# Side-chain substitutions in a minibinder against ThiS

The target is the sulfur carrier protein ThiS from Gammaproteobacteria.

Target sequence: MARNRTTGRKRAQAAKVGFADPSRDNARMDILLNGEPRSLAPALTVLELLQLEGLADRRVAVEVNAEIVARGRHAEHRLADGDRVEIVHALGGG

Starting binder sequence: MPREVREFLERVRARPNHAKASDWRENAKRVVGDPELRRQVLEALAGIDPDAAEIFEEMLAAA

A model of the two together, with the target as the first chain:
Amino acid sequence: MARNRTTGRKRAQAAKVGFADPSRDNARMDILLNGEPRSLAPALTVLELLQLEGLADRRVAVEVNAEIVARGRHAEHRLADGDRVEIVHALGGG
Amino acid sequence: MPREVREFLERVRARPNHAKASDWRENAKRVVGDPELRRQVLEALAGIDPDAAEIFEEMLAAA
């Protein structure tokens, strides 16, 4: 786009945020993990998130957007920008 | 077995990927204080899908 469609004397339009490709140079996605923001590699799976958190070999329940993701789906469930993830495990202090 | 818990098991049985986390939490609270009932429910869930039993165990521990 040679100039901003909204004609602000600006370069490319900035109205499209977070979904298409404009931020691909960053290639990150942001989620809420147990209520706290986390920046993750793109297309990270639930299993990979558990690995980063040191929980991949722990008994956990994982919720994405208020829905359970069963263990058999952890390796195939890809997280998306804006997902709300809860990881539940018995000894929450650890 | 309480009616609400039986109905929960029926929902999981009909749709093994039934995934509303609140449904799981509510039913874990109903059984957490009854060791025999929680064992029965965990066995029923394991018969449907071992992953379902694992999820319920975590919900019980968090309850």
């Amino acid at each position: 786009m040679a100039r901003n469609r909204t004609t602000g004397r600006k370069r490319a339009q900035a109205a499209k945020v977070g979904f298409a490709d404009p931020s691909r140079d960053n290639a990150r996605m942001d989620i809420l993990l147990n209520g706290e923001p986390r920046s993750l590699a793109p297309a990270l799976t639930v299993l990979e998130l558990l690995q980063l958190e040191g929980l991949a070999d722990r008994r956990v329940a994982v919720e994405v957007n208020a829905e359970i993701v069963a263990r058999g789906r952890h390796a195939e469930h890809r997280l998306a920008d804006g997902d709300r993830v809860e990881i539940v495990h018995a000894l929450g202090g650890g | 077995m309480p009616r609400e818990v039986r109905e929960f098991l029926e929902r999981v049985r009909a749709r093994p990927n039934h995934a509303k986390a609140s449904d799981w939490r509510e039913n874990a609270k109903r059984v957490v204080g009854d060791p025999e009932l929680r064992r029965q429910v965990l066995e029923a869930l394991a018969g449907i899908d071992p992953d379902a039993a694992e999820i319920f165990e975590e919900m019980l521990a968090a309850a």

All structures and binding outcomes described here are predictions drawn from modelled interfaces, and none has been measured.

## 1. K20→P/W24→F/E58→V

For the K20→P/W24→F/E58→V variant, the predicted binding affinity improves greatly. In binder helix 4, E58 forms a salt bridge with target R59 and a hydrogen bond to the backbone of target A90. Valine gives these up but extends the packing from target R59, V60 and A61 to V88 and H89, suggesting that this patch suits a nonpolar side chain.

In helix 2, F24 rests against target I68 as tryptophan does, while loop position 20 stays peripheral. No substitution can be credited alone, and all three are carried forward as the parent sequence.

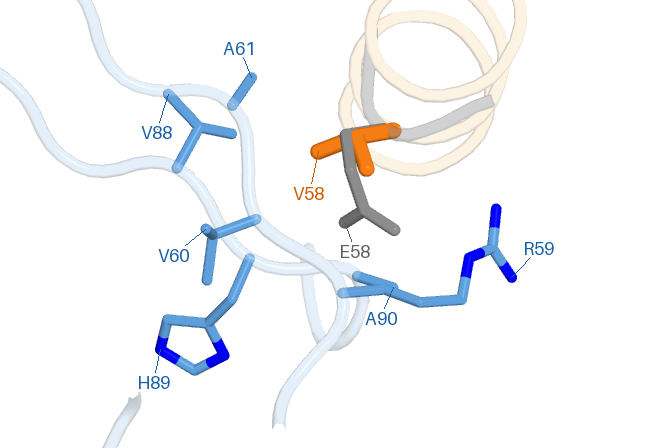
E58→V beside target R59, V60, A61, V88, H89 and A90, with the old side chain gray, the new one orange and target residues blue. Only one of the repeated predictions is pictured each time, with dashes for its possible hydrogen bonds; the text follows the consensus of the predictions, so the two can differ.

## 2. E54→L

All told, the E54→L variant is predicted to bind the target more weakly than the parent sequence. This helix 4 glutamate lies against target R71 and forms a salt bridge with it, whereas leucine contacts target R59 instead. The new packing apparently does not repay the lost charge pair.

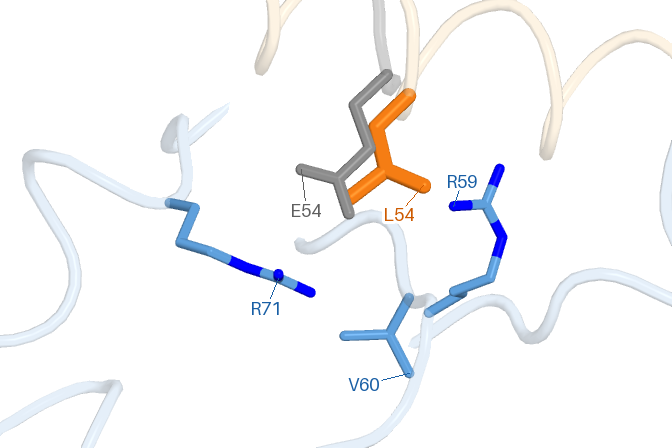
E54→L with target R59, V60 and R71.

## 3. D51→A

The modelled grip of the D51→A variant on the target loosens sharply. In helix 4, D51 sits against target A70 and R71 and hydrogen-bonds to the backbone of target G72. Alanine only grazes target A70, and binder N17 loses contact with target R73. A methyl group is probably too small to hold this site, and it offers no hydrogen-bond acceptor.

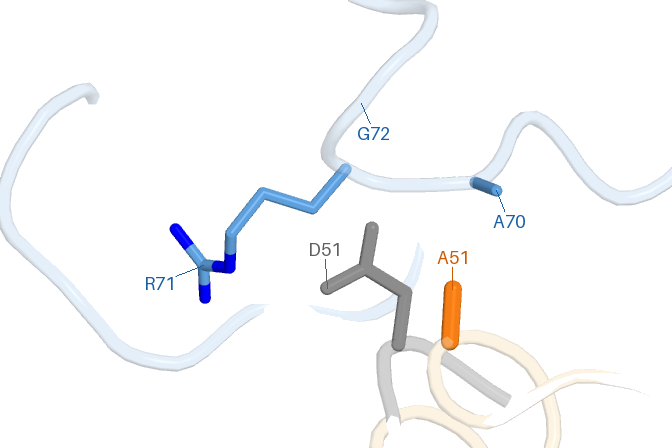
D51→A with target A70, R71 and G72.

## 4. A21→M/M59→R

The expected effect of A21→M/M59→R is that binding gets much weaker. In the parent sequence, A21 of helix 2 fits against target E63 and I68 and shares a backbone hydrogen bond with target A66, while M59 of helix 4 skims the target. The variant cannot be placed reliably, so its contacts are unknown. Crowding at binder position 21 and the new charge at 59 are both possible causes.

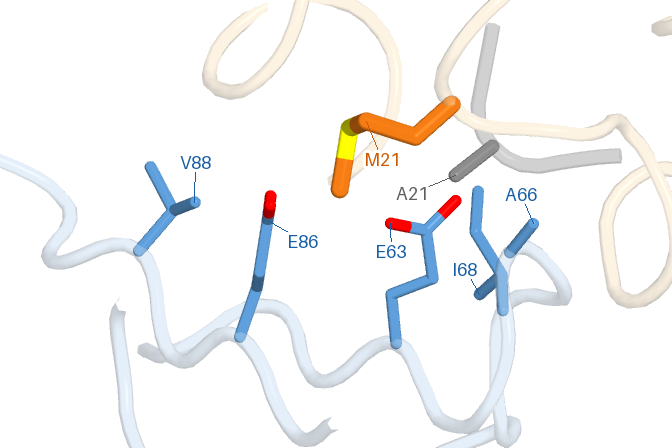
A21→M with target E63, A66, I68, E86 and V88.

## 5. V58→D

With V58→D, the modelled complex seems far more loosely bound. Aspartate abandons the patch that valine covers and merely brushes target A90. The binder shifts, making new contacts through I48, D49 and D51 but losing others, including the backbone hydrogen bond between its A19 and target I68. Shorter than the original glutamate, aspartate may bring charge to a largely nonpolar surface without reaching target R59.

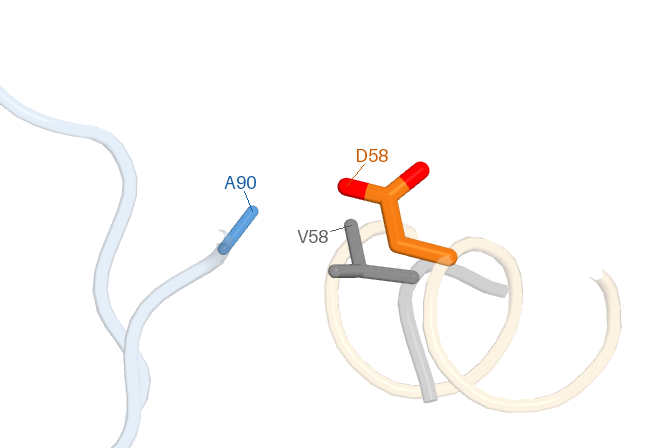
V58→D near target A90, with the old binder laid onto the new pose.

## 6. A19→K

A19→K is predicted to render the binder much more potent at binding the target. This loop residue keeps its backbone pairing with target I68 and adds a hydrogen bond from its backbone to target E67. Binder H18, A21 and M59 gain contacts with target E67, A66 and I68, respectively, although binder N17 leaves target R73 and D51 loses its bond to target G72.

No salt bridge to the lysine appears, so the benefit may come from a better-seated loop. This variant becomes the parent sequence.

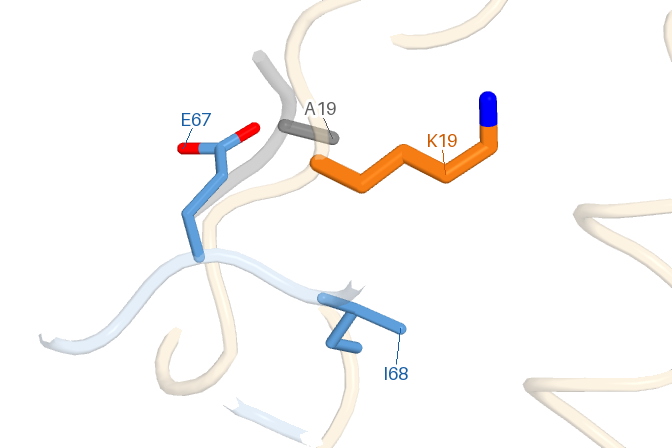
A19→K with target E67 and I68.

## 7. K19→R/M59→D/A61→I

For the K19→R/M59→D/A61→I variant, the computed binding affinity declines steeply. In the parent sequence, M59 now lies against target I68 and V88, and binder A61, near the end of helix 4, meets target A90. No dependable arrangement emerges for the variant. A carboxylate beside those hydrophobic residues could be costly, but its effect is not isolated.

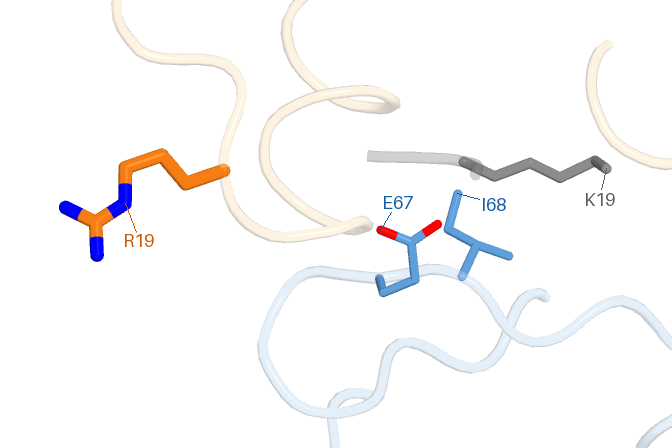
K19→R near target E67 and I68, with the variant laid onto the earlier design's pose.

## 8. K19→N/M59→G/A61→I

All told, the K19→N/M59→G/A61→I variant is expected to bind much more weakly. N19 keeps the backbone pairing with target I68 and adds contacts there, but loses the bond to target E67. Glycine forfeits methionine's packing against target I68 and V88, while I61 still meets target A90. The binder also shifts and loses the salt bridge from E54 to target R71, so several losses may contribute.

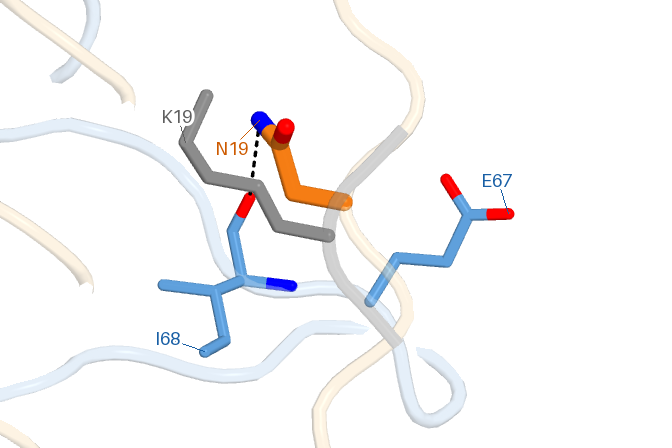
K19→N with target E67 and I68.

## 9. K19→R/E57→F/A61→I

The predicted grip of the K19→R/E57→F/A61→I variant loosens greatly. In helix 4, E57 forms a salt bridge with target R59 that phenylalanine cannot reproduce. The variant's placement is too uncertain, however, for contacts to show which substitution is responsible.

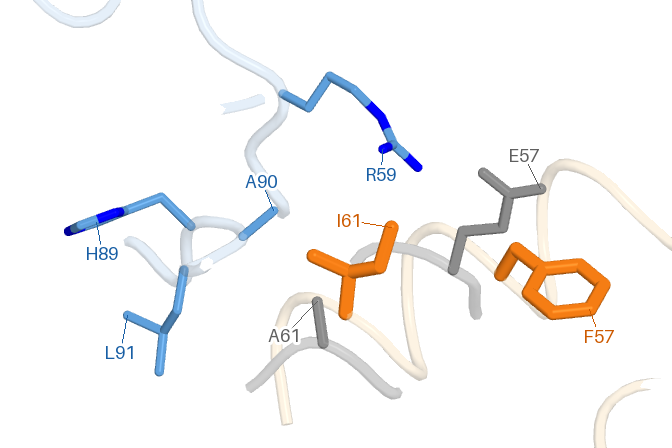
E57→F/A61→I near target R59, H89, A90 and L91, with the variant laid onto the earlier design's pose.

## 10. R25→Y

The expected effect of R25→Y is that binding gets far weaker. Arginine reaches from helix 2 to form a salt bridge with target E63. Tyrosine makes no lasting contact, and binder A21 loses its packing against target A66. This acidic site appears to favor a long, positively charged partner.

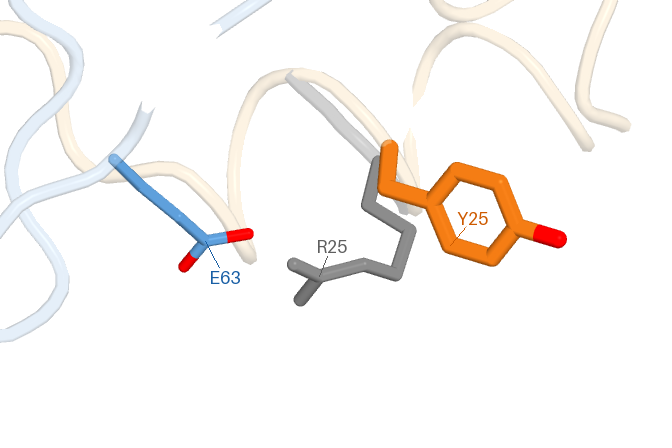
R25→Y with target E63.

## 11. I55→V/M59→W

With I55→V/M59→W, the modelled complex seems much more loosely bound. Both sites lie in helix 4. V55 retains contact with target I68, and W59 adds target A61 and E63 to methionine's contacts, but binder A21 loses its packing against target I68. The bulky indole may disturb the fit of helix 2, although the contacts do not clearly explain so large a decline.

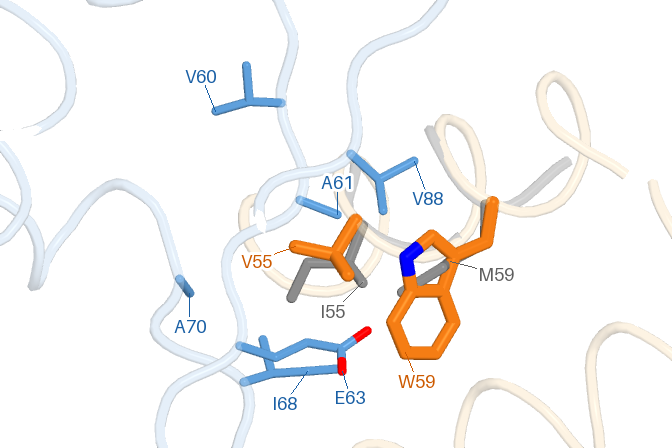
I55→V/M59→W with target V60, A61, E63, I68, A70 and V88.

## 12. K19→R/R25→K/E54→W

K19→R/R25→K/E54→W is predicted to render the binder far less potent at binding the target. R19 preserves the loop's backbone hydrogen bonds, and K25 keeps the salt bridge to target E63. W54 lies against target R59 and R71 and bonds to the backbone of target V60, but sacrifices the salt bridge to target R71. That loss echoes E54→L, though the other substitutions may share the cost.

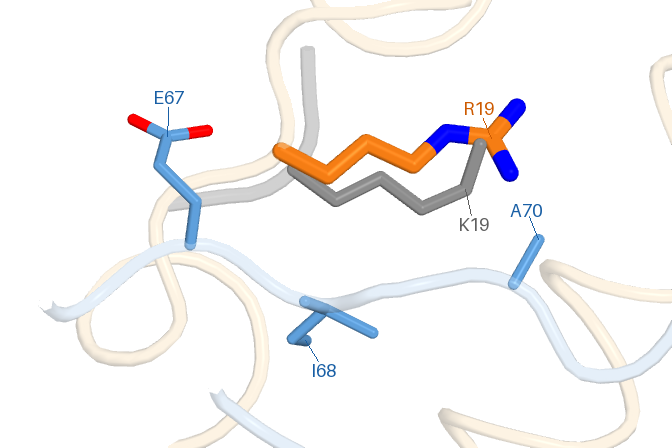
K19→R with target E67, I68 and A70.

## 13. P20→I/M59→W

For the P20→I/M59→W variant, the predicted binding affinity falls sharply. Binder P20 only brushes target A66 and E67, but its ring may restrain the loop, and tryptophan again adds bulk where methionine meets target I68 and V88. Without a trustworthy model of the complex, neither explanation can be checked.

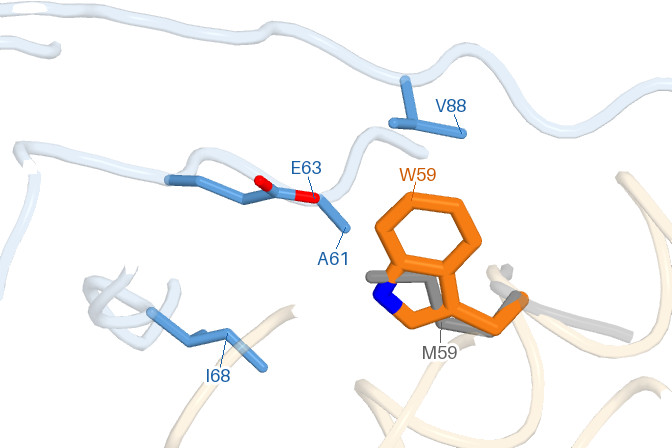
M59→W with target A61, E63, I68 and V88.

## 14. I55→T

All told, the I55→T variant is predicted to bind about as well as the parent sequence. Threonine is β-branched like isoleucine and keeps the contact with target I68. Changes elsewhere seem to cancel: binder D51 regains its bond to target G72, for example, while binder H18 loses contact with target E67. The parent sequence stays unchanged.

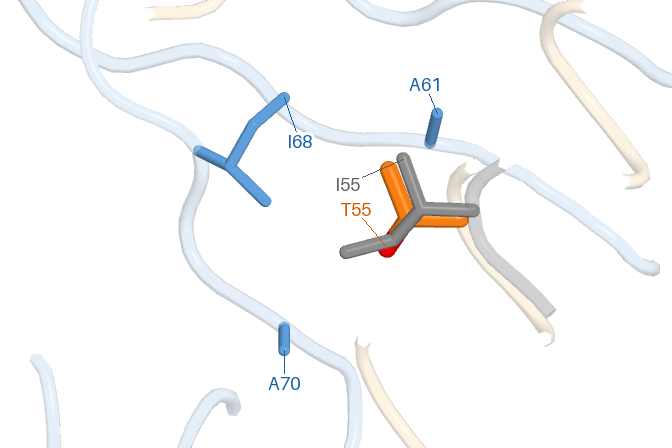
I55→T with target A61, I68 and A70.

## 15. N17→H

The modelled grip of the N17→H variant neither tightens nor loosens appreciably. Either residue at this loop position makes only glancing contact with target E67, which probably leaves little to gain or lose. The parent sequence keeps N17.

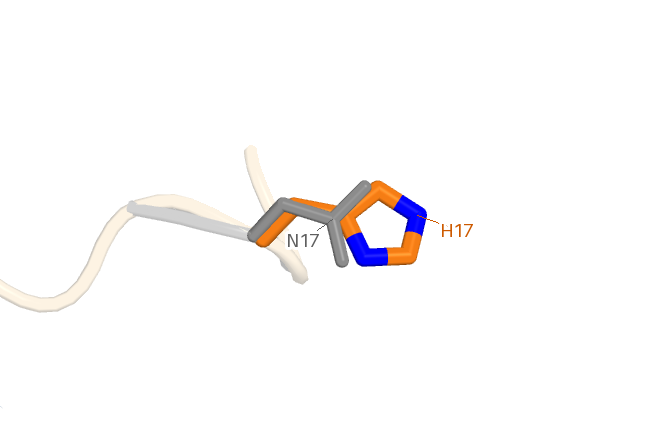
N17→H, with no target residue close enough to be drawn.

## 16. A52→L/I55→T

The expected effect of A52→L/I55→T is that binding gets stronger. In helix 4, A52 has no persistent contact, whereas leucine reaches target A70. T55 stays against target I68, which binder K19 now also leans on, and binder D51 engages target R71 and the backbone of G72. Because I55→T alone is about neutral, the gain probably comes from leucine, alone or together with threonine. Both substitutions enter the parent sequence.

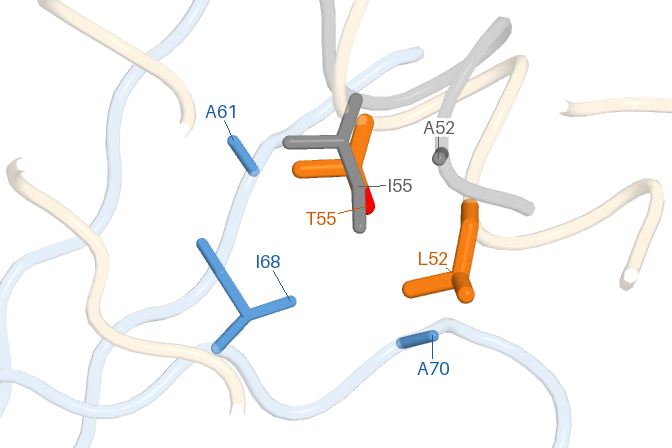
A52→L/I55→T with target A61, I68 and A70.

## 17. A21→V

With A21→V, the modelled complex seems far more loosely bound. Valine keeps alanine's contacts with target E63 and I68 and its backbone bond to target A66, and adds packing against target A66 and E67. These contacts do not explain the decline, though a branched side chain may be strained where the backbones approach so closely.

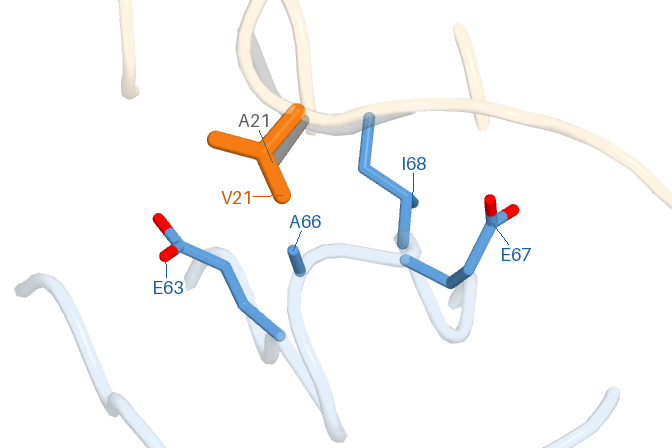
A21→V with target E63, A66, E67 and I68.

## 18. L52→R

L52→R is predicted to render the binder much less potent at binding the target. Arginine scarcely reaches target A70, against which leucine rests, and binder H18 and K19 lose their hydrogen bonds to target E67. The target's methyl group presumably suits a hydrophobic neighbor better than a flexible, charged one.

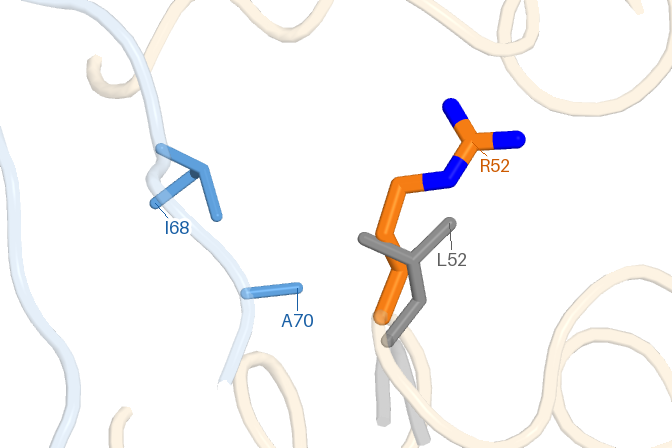
L52→R with target I68 and A70.

## 19. R25→Y/D51→E/E54→R

For the R25→Y/D51→E/E54→R variant, the computed binding affinity declines greatly. Y25 replaces the salt bridge to target E63 with a hydrogen bond. E51 still touches target R71 but loses target A70 and the bond to G72. R54 puts a positive charge beside target R71, where glutamate offers a complementary one. Each substitution plausibly contributes, and their effects cannot be separated.

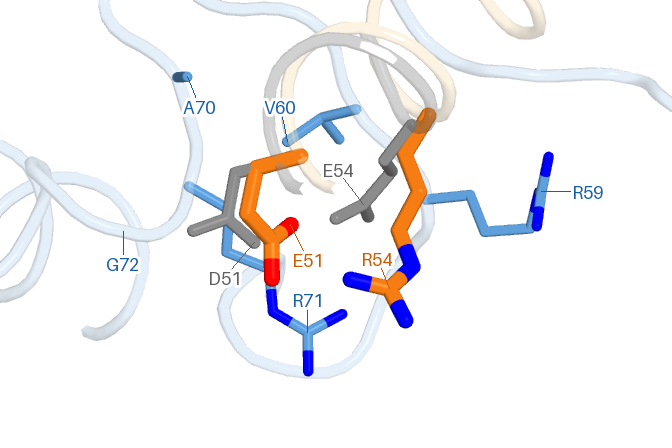
D51→E/E54→R with target R59, V60, A70, R71 and G72.

## What the predictions favor

The best design is variant 16, which carries A19→K/K20→P/W24→F/A52→L/I55→T/E58→V and is predicted to bind far more strongly than the starting binder.

Final binder sequence: MPREVREFLERVRARPNHKPASDFRENAKRVVGDPELRRQVLEALAGIDPDLAETFEVMLAAA

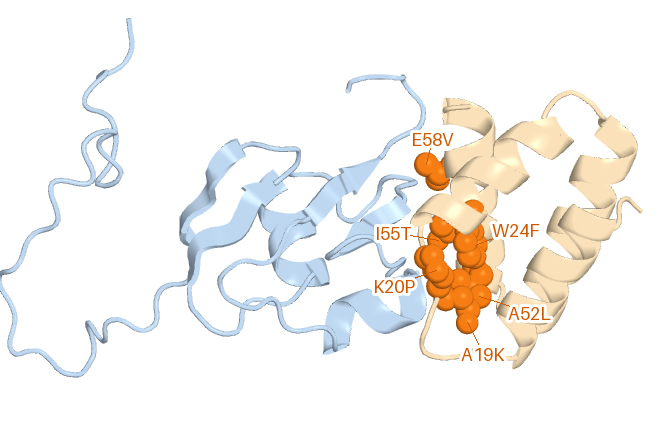
The final complex, with the target pale blue, the binder pale orange and the side chains that differ from the start as orange spheres.

The predictions favor a binder that pairs its backbone with target A66 and I68, with lysine at position 19 and a small alanine at 21. They also favor covering the nearby nonpolar surface, with valine at 58 against target V60, A61 and V88, and leucine at 52 against target A70. Binder F24 and either threonine or isoleucine at 55 cover target I68.

Around this surface, the favored side chains complement the target's polar groups: arginine at 25 for target E63, glutamate at 54 for target R71, and aspartate at 51 for the backbone of target G72. Keeping binder E57, opposite target R59, and binder M59 also seems prudent, although they are only ever changed alongside other residues.

The models argue against enlarging binder position 21, placing aspartate at 58 or arginine at 52, trimming D51 to alanine, and breaking the salt bridges at 25 and 54. Added contact alone does not assure stronger predicted binding, and each side chain appears to need the size and charge that suit its site.